# Fitting a minibinder to methylated-DNA--protein-cysteine methyltransferase

This site on the DNA repair protein methylated-DNA--protein-cysteine methyltransferase mixes flexible arginines and lysines with small helical residues and a few aromatic rings. The chemical problem is to cover such a surface while compensating its polar groups for the water they lose.

Target sequence: MRLFFKYMPSPVGVLRLVAHDQALVAVLWENENPKRVRLAELVEQNQHPILLETEKQLSEYFSAKRQIFDLPLDFAGTDFQKQVWQALLQIPFGETRSYKDIALQIGNVKAVRAVGAANGKNPISIIAPCHRVVGANGKLVGFAGGLDNKDILLKLEKIAD

Starting binder, a helical design of 93 residues: LSPEERAELERLLREAEDEADRRFWELVERVRKSESDEVWDRLDEADDALEVWLSSEDLEEYVRDFLAWAAAIAELRRAVEEDEARRAASDSQ

A model of the two together, with the target as the first chain:
């Protein structure tokens, strides 16, 4: 299936929004390493309906006018990775979870390390809110978009340091 | 195994797991700086081995799958160190 992309300026840098005809596939960071989220060839399409709606909803989110996204998403990964990314979607705006919280939510308490790995490979950043997952003591830990961007997102959602 | 021997084995295994965890997370942070296909492929392999280990419930499978994960971490470390050495040499030119 052909992949289309559009750039979007944002408070966390220039994002790259990626969709196929049916769903959003990725939201990538400005300094994204292309090996983190492996995608087929992309064609720039600034008028793609899903990309335009994604840009609209992200703009509303960054302006504090939206807390919940309503977009068709298509996660590509292992069954375990998809379980983790689906669990991220359940974290409300303004809340955080630990890796252990997510492991418990998906019913596999032994999975804490693997949840961390899957969280770092989240293809649909921000919308699947990997930034809302923090270390057990509330400290920020590794983040694909960089710790500065994670801090910006958490402060936007009014999450204490 | 006696209760004492079993307790000692479980302690040693936990220590090995904690060490592997520390090494893995340290390497993940260093992978972000790499443009090497091999480094990222080795990360994918270590992630896959980790998922296999999670599914193990039999003690024999648990130890085998942990050791496979530890071996994948060692291969990732080798690839990361080689990539870093190559990048340092390029910076010196």
């Amino acid at each position: 299936m052909r992949l289309f992309f559009k750039y979007m300026p944002s408070p966390v840098g220039v994002l790259r929004l990626v969709a196929h005809d049916q769903a959003l596939v990725a939201v990538l960071w400005e300094n994204e390493n292309p090996k983190r989220v492996r995608l087929a060839e992309l064609v720039e399409q600034n008028q793609h309906p899903i990309l335009l709606e994604t840009e609209k909803q992200l703009s509303e989110y960054f302006s504090a006018k939206r807390q919940i996204f309503d977009l068709p998403l298509d996660f590509a990964g292992t069954d375990f990775q998809k379980q983790v990314w689906q669990a991220l979607l359940q974290i409300p705006f303004g809340e955080t979870r630990s890796y252990k919280d997510i492991a418990l939510q998906i019913g596999n308490v032994k999975a804490v390390r693997a949840v961390g790995a899957a969280n770092g490979k989240n293809p649909i950043s921000i919308i699947a809110p990997c930034h809302r997952v923090v270390g057990a003591n509330g400290k920020l830990v590794g983040f694909a978009g960089g710790l500065d961007n994670k801090d910006i997102l958490l402060k936007l959602e009014k999450i204490a340091d | 195994l006696s209760p004492e021997e079993r307790a000692e084995l479980e302690r040693l295994l936990r220590e090995a797991e904690d060490e592997a965890d520390r090494r893995f997370w340290e390497l993940v942070e260093r992978v972000r700086k790499s443009e090497s296909d091999e480094v990222w492929d080795r990360l994918d392999e270590a992630d896959d081995a980790l998922e296999v280990w999670l599914s193990s419930e039999d003690l024999e499978e648990y130890v085998r799958d942990f050791l496979a994960w530890a071996a994948a971490i060692a291969e990732l470390r080798r690839a990361v160190e080689e990539d870093e050495a190559r990048r340092a040499a390029s910076d010196s030119q």

Each round compares a variant with the current lead, the best design so far. All structures and binding effects are model predictions, and experiments might show something different.

## The patch around target T78 and F80

Problem 1. The binder's E51, on helix 2, hydrogen-bonds to target T78 and rests against target F80. What follows from E to A at position 51?

Solution. The variant is a poorer predicted binder, so E51 stays. No reliable bound arrangement emerges, but losing the hydrogen-bonding carboxylate is a plausible cause.

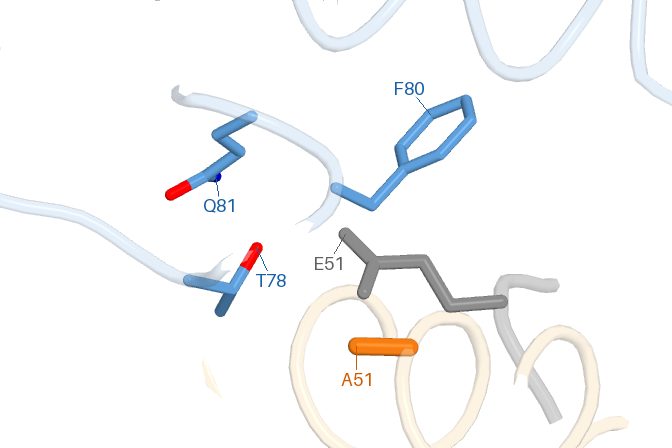
E to A at position 51, with the old side chain gray, the new one orange, and target T78, F80 and Q81 blue. Throughout, dashed lines are the polar contacts of just the one model drawn; some don't hold up in repeat predictions, and the text doesn't count them.

Problem 2. Lysine offers length and the opposite charge where the binder's E51 meets target T78 and F80. How does E to K at position 51 fare?

Solution. It is inferior by the score and is set aside. Its placement is uncertain, though the result suggests that a long polar side chain cannot simply stand in for the acid.

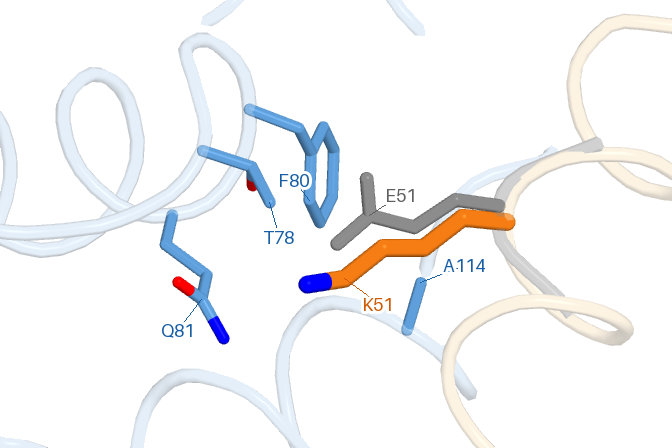
E to K at position 51, overlaid on the earlier pose near target T78, F80, Q81 and A114.

## The loop at target G142

Problem 3. The binder's E29, on helix 1, only grazes target G142. What is the effect of E to R at position 29?

Solution. The predicted effect is negative, and E29 remains. The variant has no dependable pose, and so faint an original contact does not explain the loss.

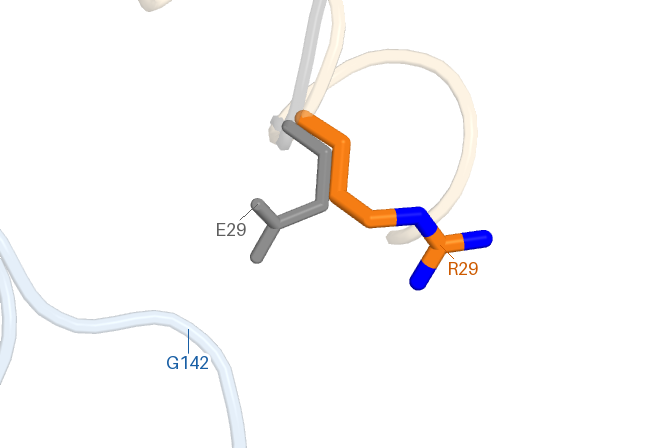
E to R at position 29, overlaid on the earlier pose beside target G142.

## The segment from target T78 to F80

Problem 4. The binder's E51 reaches target T78 and F80, and aspartate carries the same charge on a shorter arm. What does E to D at position 51 do?

Solution. It gives a far better predicted binder, which becomes the current lead. D51 lies against target T78 and D79 and hydrogen-bonds to the backbone of target D79 and F80. These residues begin a helix, where free backbone NH groups probably welcome a short carboxylate despite D79's like charge. Neither alanine nor lysine offers such an acceptor.

The pose also shifts. The binder's D21 gains contact with target A111 and hydrogen bonds to the backbone of target V112 and R113. Meanwhile, binder L50 leaves target R113 and A114, and binder L54 leaves target A111. Some benefit may come from this reseating.

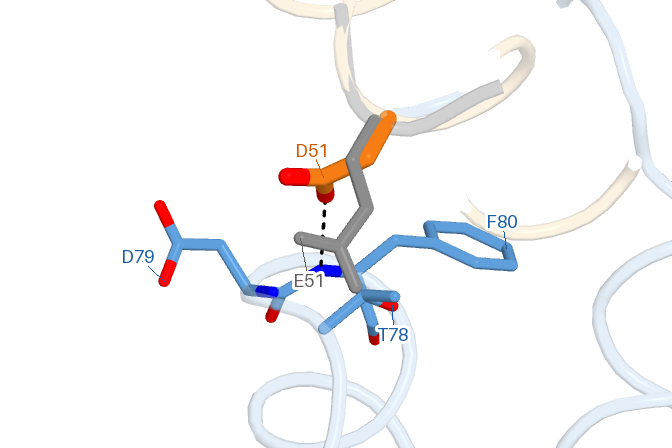
E to D at position 51, with the old binder overlaid on the new pose by target T78, D79 and F80.

## The basic side chains of target R38, R113 and K35

Problem 5. On helix 2, the binder's D41 forms a salt bridge with target R38. How does D to Q at position 41 compare?

Solution. The substitution is predicted to be harmful and is dropped. Q41 makes no lasting target contact, suggesting that a neutral amide cannot replace the charge pairing.

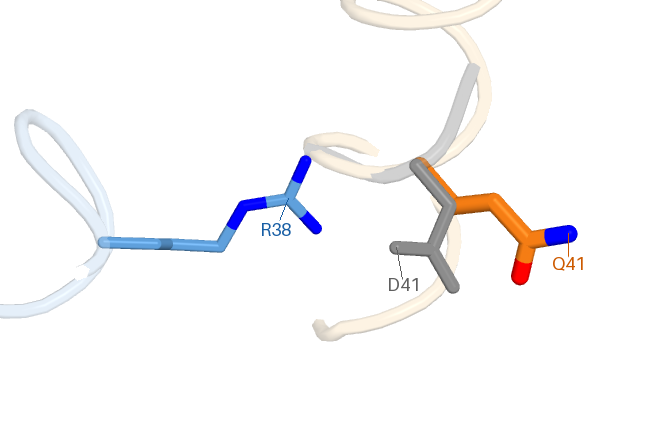
D to Q at position 41, with target R38.

Problem 6. The binder's R22, on helix 1, lies against target R113, bringing two positive charges close. What happens with E in its place, the substitution R to E at position 22?

Solution. The variant is inferior by the score, so R22 stays. E22 still touches target R113 but forms no salt bridge. The contacts do not explain why removing the apparent repulsion costs something.

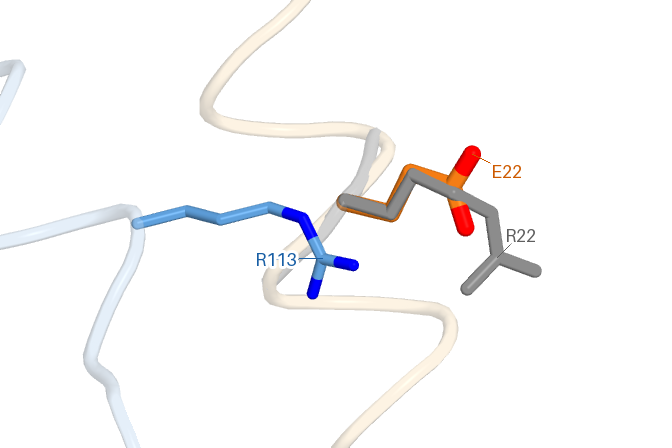
R to E at position 22, with target R113.

Problem 7. An uncharged ring could also sit where the binder's R22 touches target R113. What comes of R to F at position 22?

Solution. The predicted effect is strongly negative, and R22 is again retained. The variant cannot be placed reliably. Both replacements may disturb the charge balance on this acid-rich binder helix, with phenylalanine also sacrificing polarity.

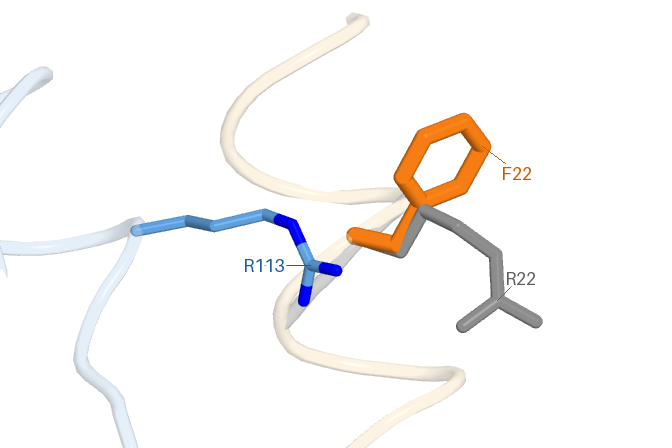
R to F at position 22, overlaid on the earlier pose beside target R113.

Problem 8. Early in helix 2, the binder's D37 makes a salt bridge with target K35. How does D to R at position 37 turn out?

Solution. This is a far poorer predicted binder, and D37 is kept. No trustworthy pose results, plausibly because attraction becomes repulsion beside a basic target loop.

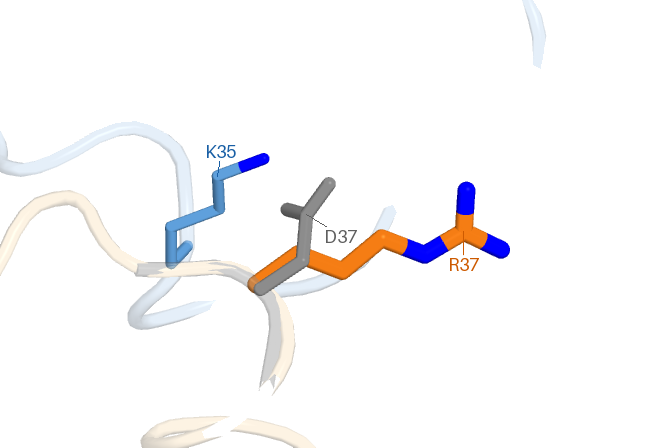
D to R at position 37, overlaid on the earlier pose beside target K35.

## The helix from target V112 to K121

Problem 9. The binder's V28, on helix 1, touches target A117. What does V to Y at position 28 bring?

Solution. The variant is superior by the score and becomes the current lead. Y28 keeps the contact with target A117 and extends to target G120 and K121. Alanine and glycine leave a helix surface open, so a broad ring probably covers it better than valine.

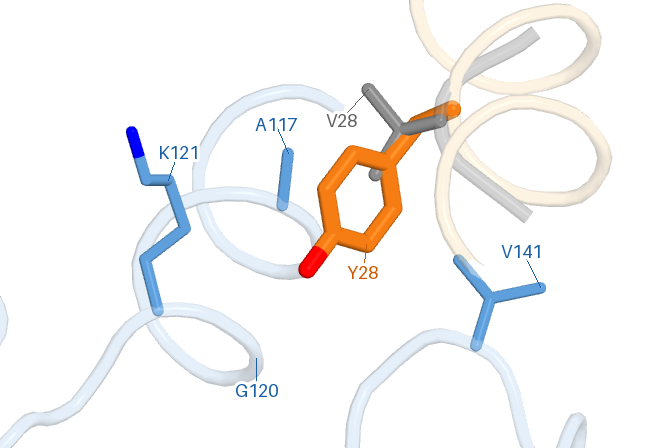
V to Y at position 28, with target A117, G120, K121 and V141.

Problem 10. On helix 1, the binder's D21 touches target A111, forms a salt bridge with target R113, and hydrogen-bonds to the target backbone at V112, R113 and A114. What follows from D to M at position 21?

Solution. It is predicted to be very harmful, so D21 remains. The bound arrangement is uncertain. Aspartate probably caps the start of this target helix, and methionine can reproduce neither that role nor the salt bridge.

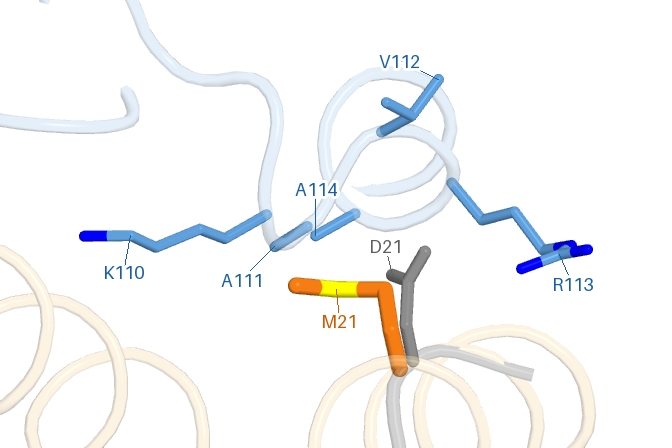
D to M at position 21, overlaid on the earlier pose along target K110 through A114.

Problem 11. The binder's L43, on helix 2, rests against target K121. What is the result of L to A at position 43?

Solution. The variant is far inferior by the score and is discarded. It lacks a reliable pose. Leucine may support the lysine's hydrocarbon stem, or the binder's own helices, in a way that alanine is too small to match.

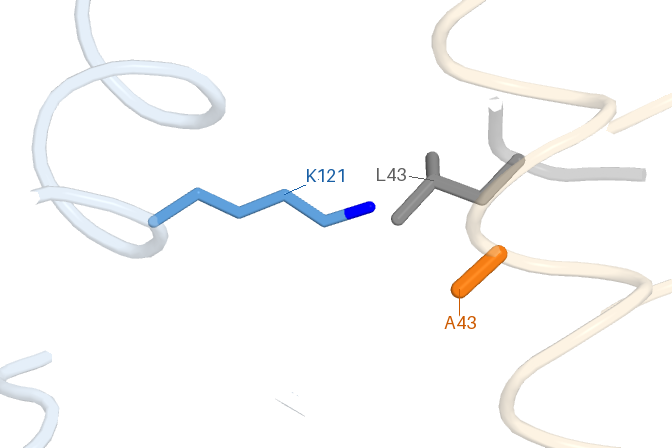
L to A at position 43, with target K121.

## The edge at target D79, F80 and N108

Problem 12. Late in helix 2, the binder's L54 contacts target F80 and N108. How does L to R at position 54 fare?

Solution. The result is a much poorer predicted binder, and L54 stays. Its new contacts cannot be assigned confidently, but a charged group probably suits the space beside target F80 less well than a compact hydrocarbon.

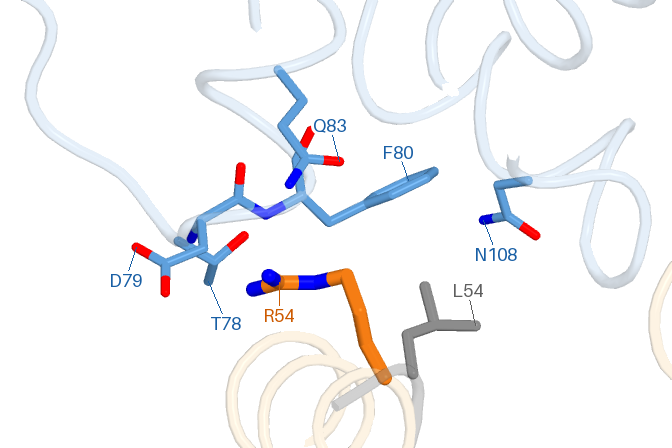
L to R at position 54, overlaid on the earlier pose near target D79, F80 and N108.

Problem 13. The neighboring binder residue, S55, has no persistent target contact. What does S to K at position 55 do?

Solution. The predicted effect is positive, and K55 joins the current lead. It lies against target D79 and forms a salt bridge with it, while binder Y62 loses contact with target K110. Lysine's reach and charge likely supply a pairing that outweighs this loss.

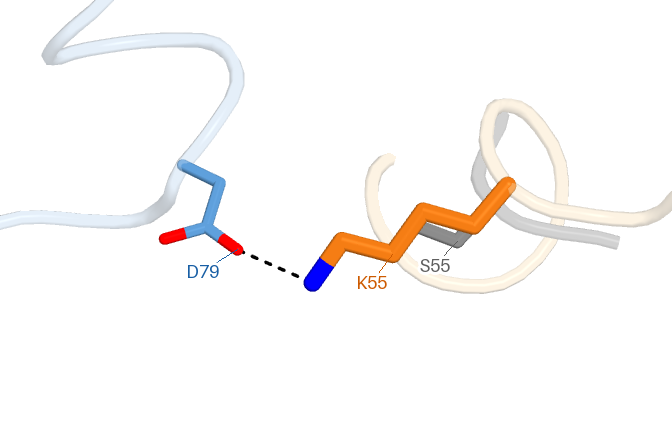
S to K at position 55, with target D79.

## The surface around target R113, A117 and K121

Problem 14. On helix 1, the binder's W25 touches target R113, G116 and V141, while its Y28 now touches target A117 and K121. What happens with W to Y at position 25 together with Y to F at position 28?

Solution. The pair is predicted to be helpful, and both enter the current lead. Y25 keeps target R113 and G116, gives up V141, and meets target Y99 through packing and a hydrogen bond. F28 covers target A117, G120 and K121, so that coverage needs no hydroxyl. The new hydrogen bond may contribute, but neither substitution can be credited alone.

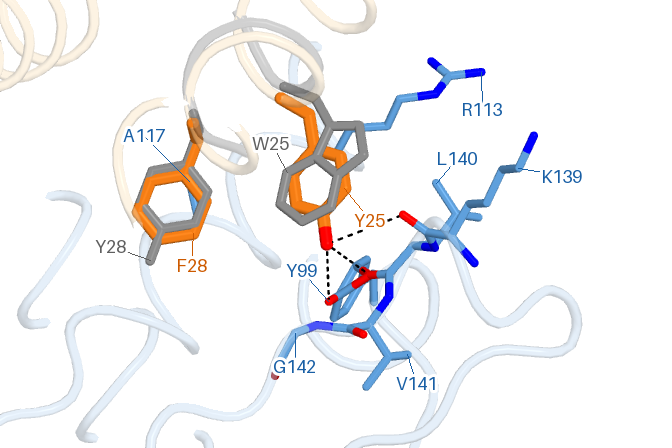
W to Y at position 25 and Y to F at position 28, with target residues including Y99, R113, A117 and V141.

Problem 15. On helix 2, the binder's D47 hydrogen-bonds to target Q81 and forms a salt bridge with target K121. What is the effect of D to Q at position 47?

Solution. The predicted effect is strongly negative, so D47 is retained. Q47 preserves the hydrogen bond but loses the salt bridge. Binder L43 also parts from target K121, although binder R32 gains contact with target F143. The acid probably helps hold that lysine in place for its other partners.

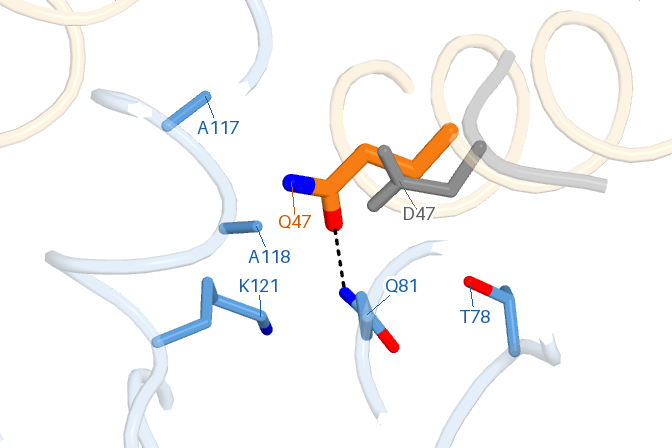
D to Q at position 47, with target T78, Q81, A117, A118 and K121.

## The whole interface

The best design comes from round 14. It differs from the start by carrying Y25, F28, D51 and K55, and it is a far better predicted binder with a confidently modelled interface.

Final sequence: LSPEERAELERLLREAEDEADRRFYELFERVRKSESDEVWDRLDEADDALDVWLKSEDLEEYVRDFLAWAAAIAELRRAVEEDEARRAASDSQ

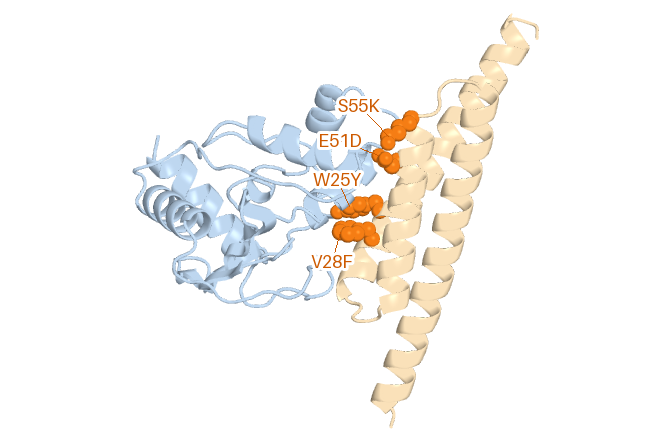
The final complex, with the target pale blue, the binder pale orange, and side chains that differ from the start as orange spheres.

The predictions favor aspartates at binder positions 21 and 51, where they meet backbone at the starts of two target helices. They also favor acids at binder positions 37, 41 and 47, facing target K35, R38 and K121, and lysine at binder position 55, facing target D79.

For packing, they favor the binder's Y25 and F28 together over the target's small helical residues, with binder L43 against target K121 and binder L54 against target F80. Arginine is the preferred residue of those tried at binder position 22, despite the nearby positive charge.

The predictions argue against neutralizing or reversing the binder's interface acids, shrinking its L43, or placing arginine at its positions 29 and 54.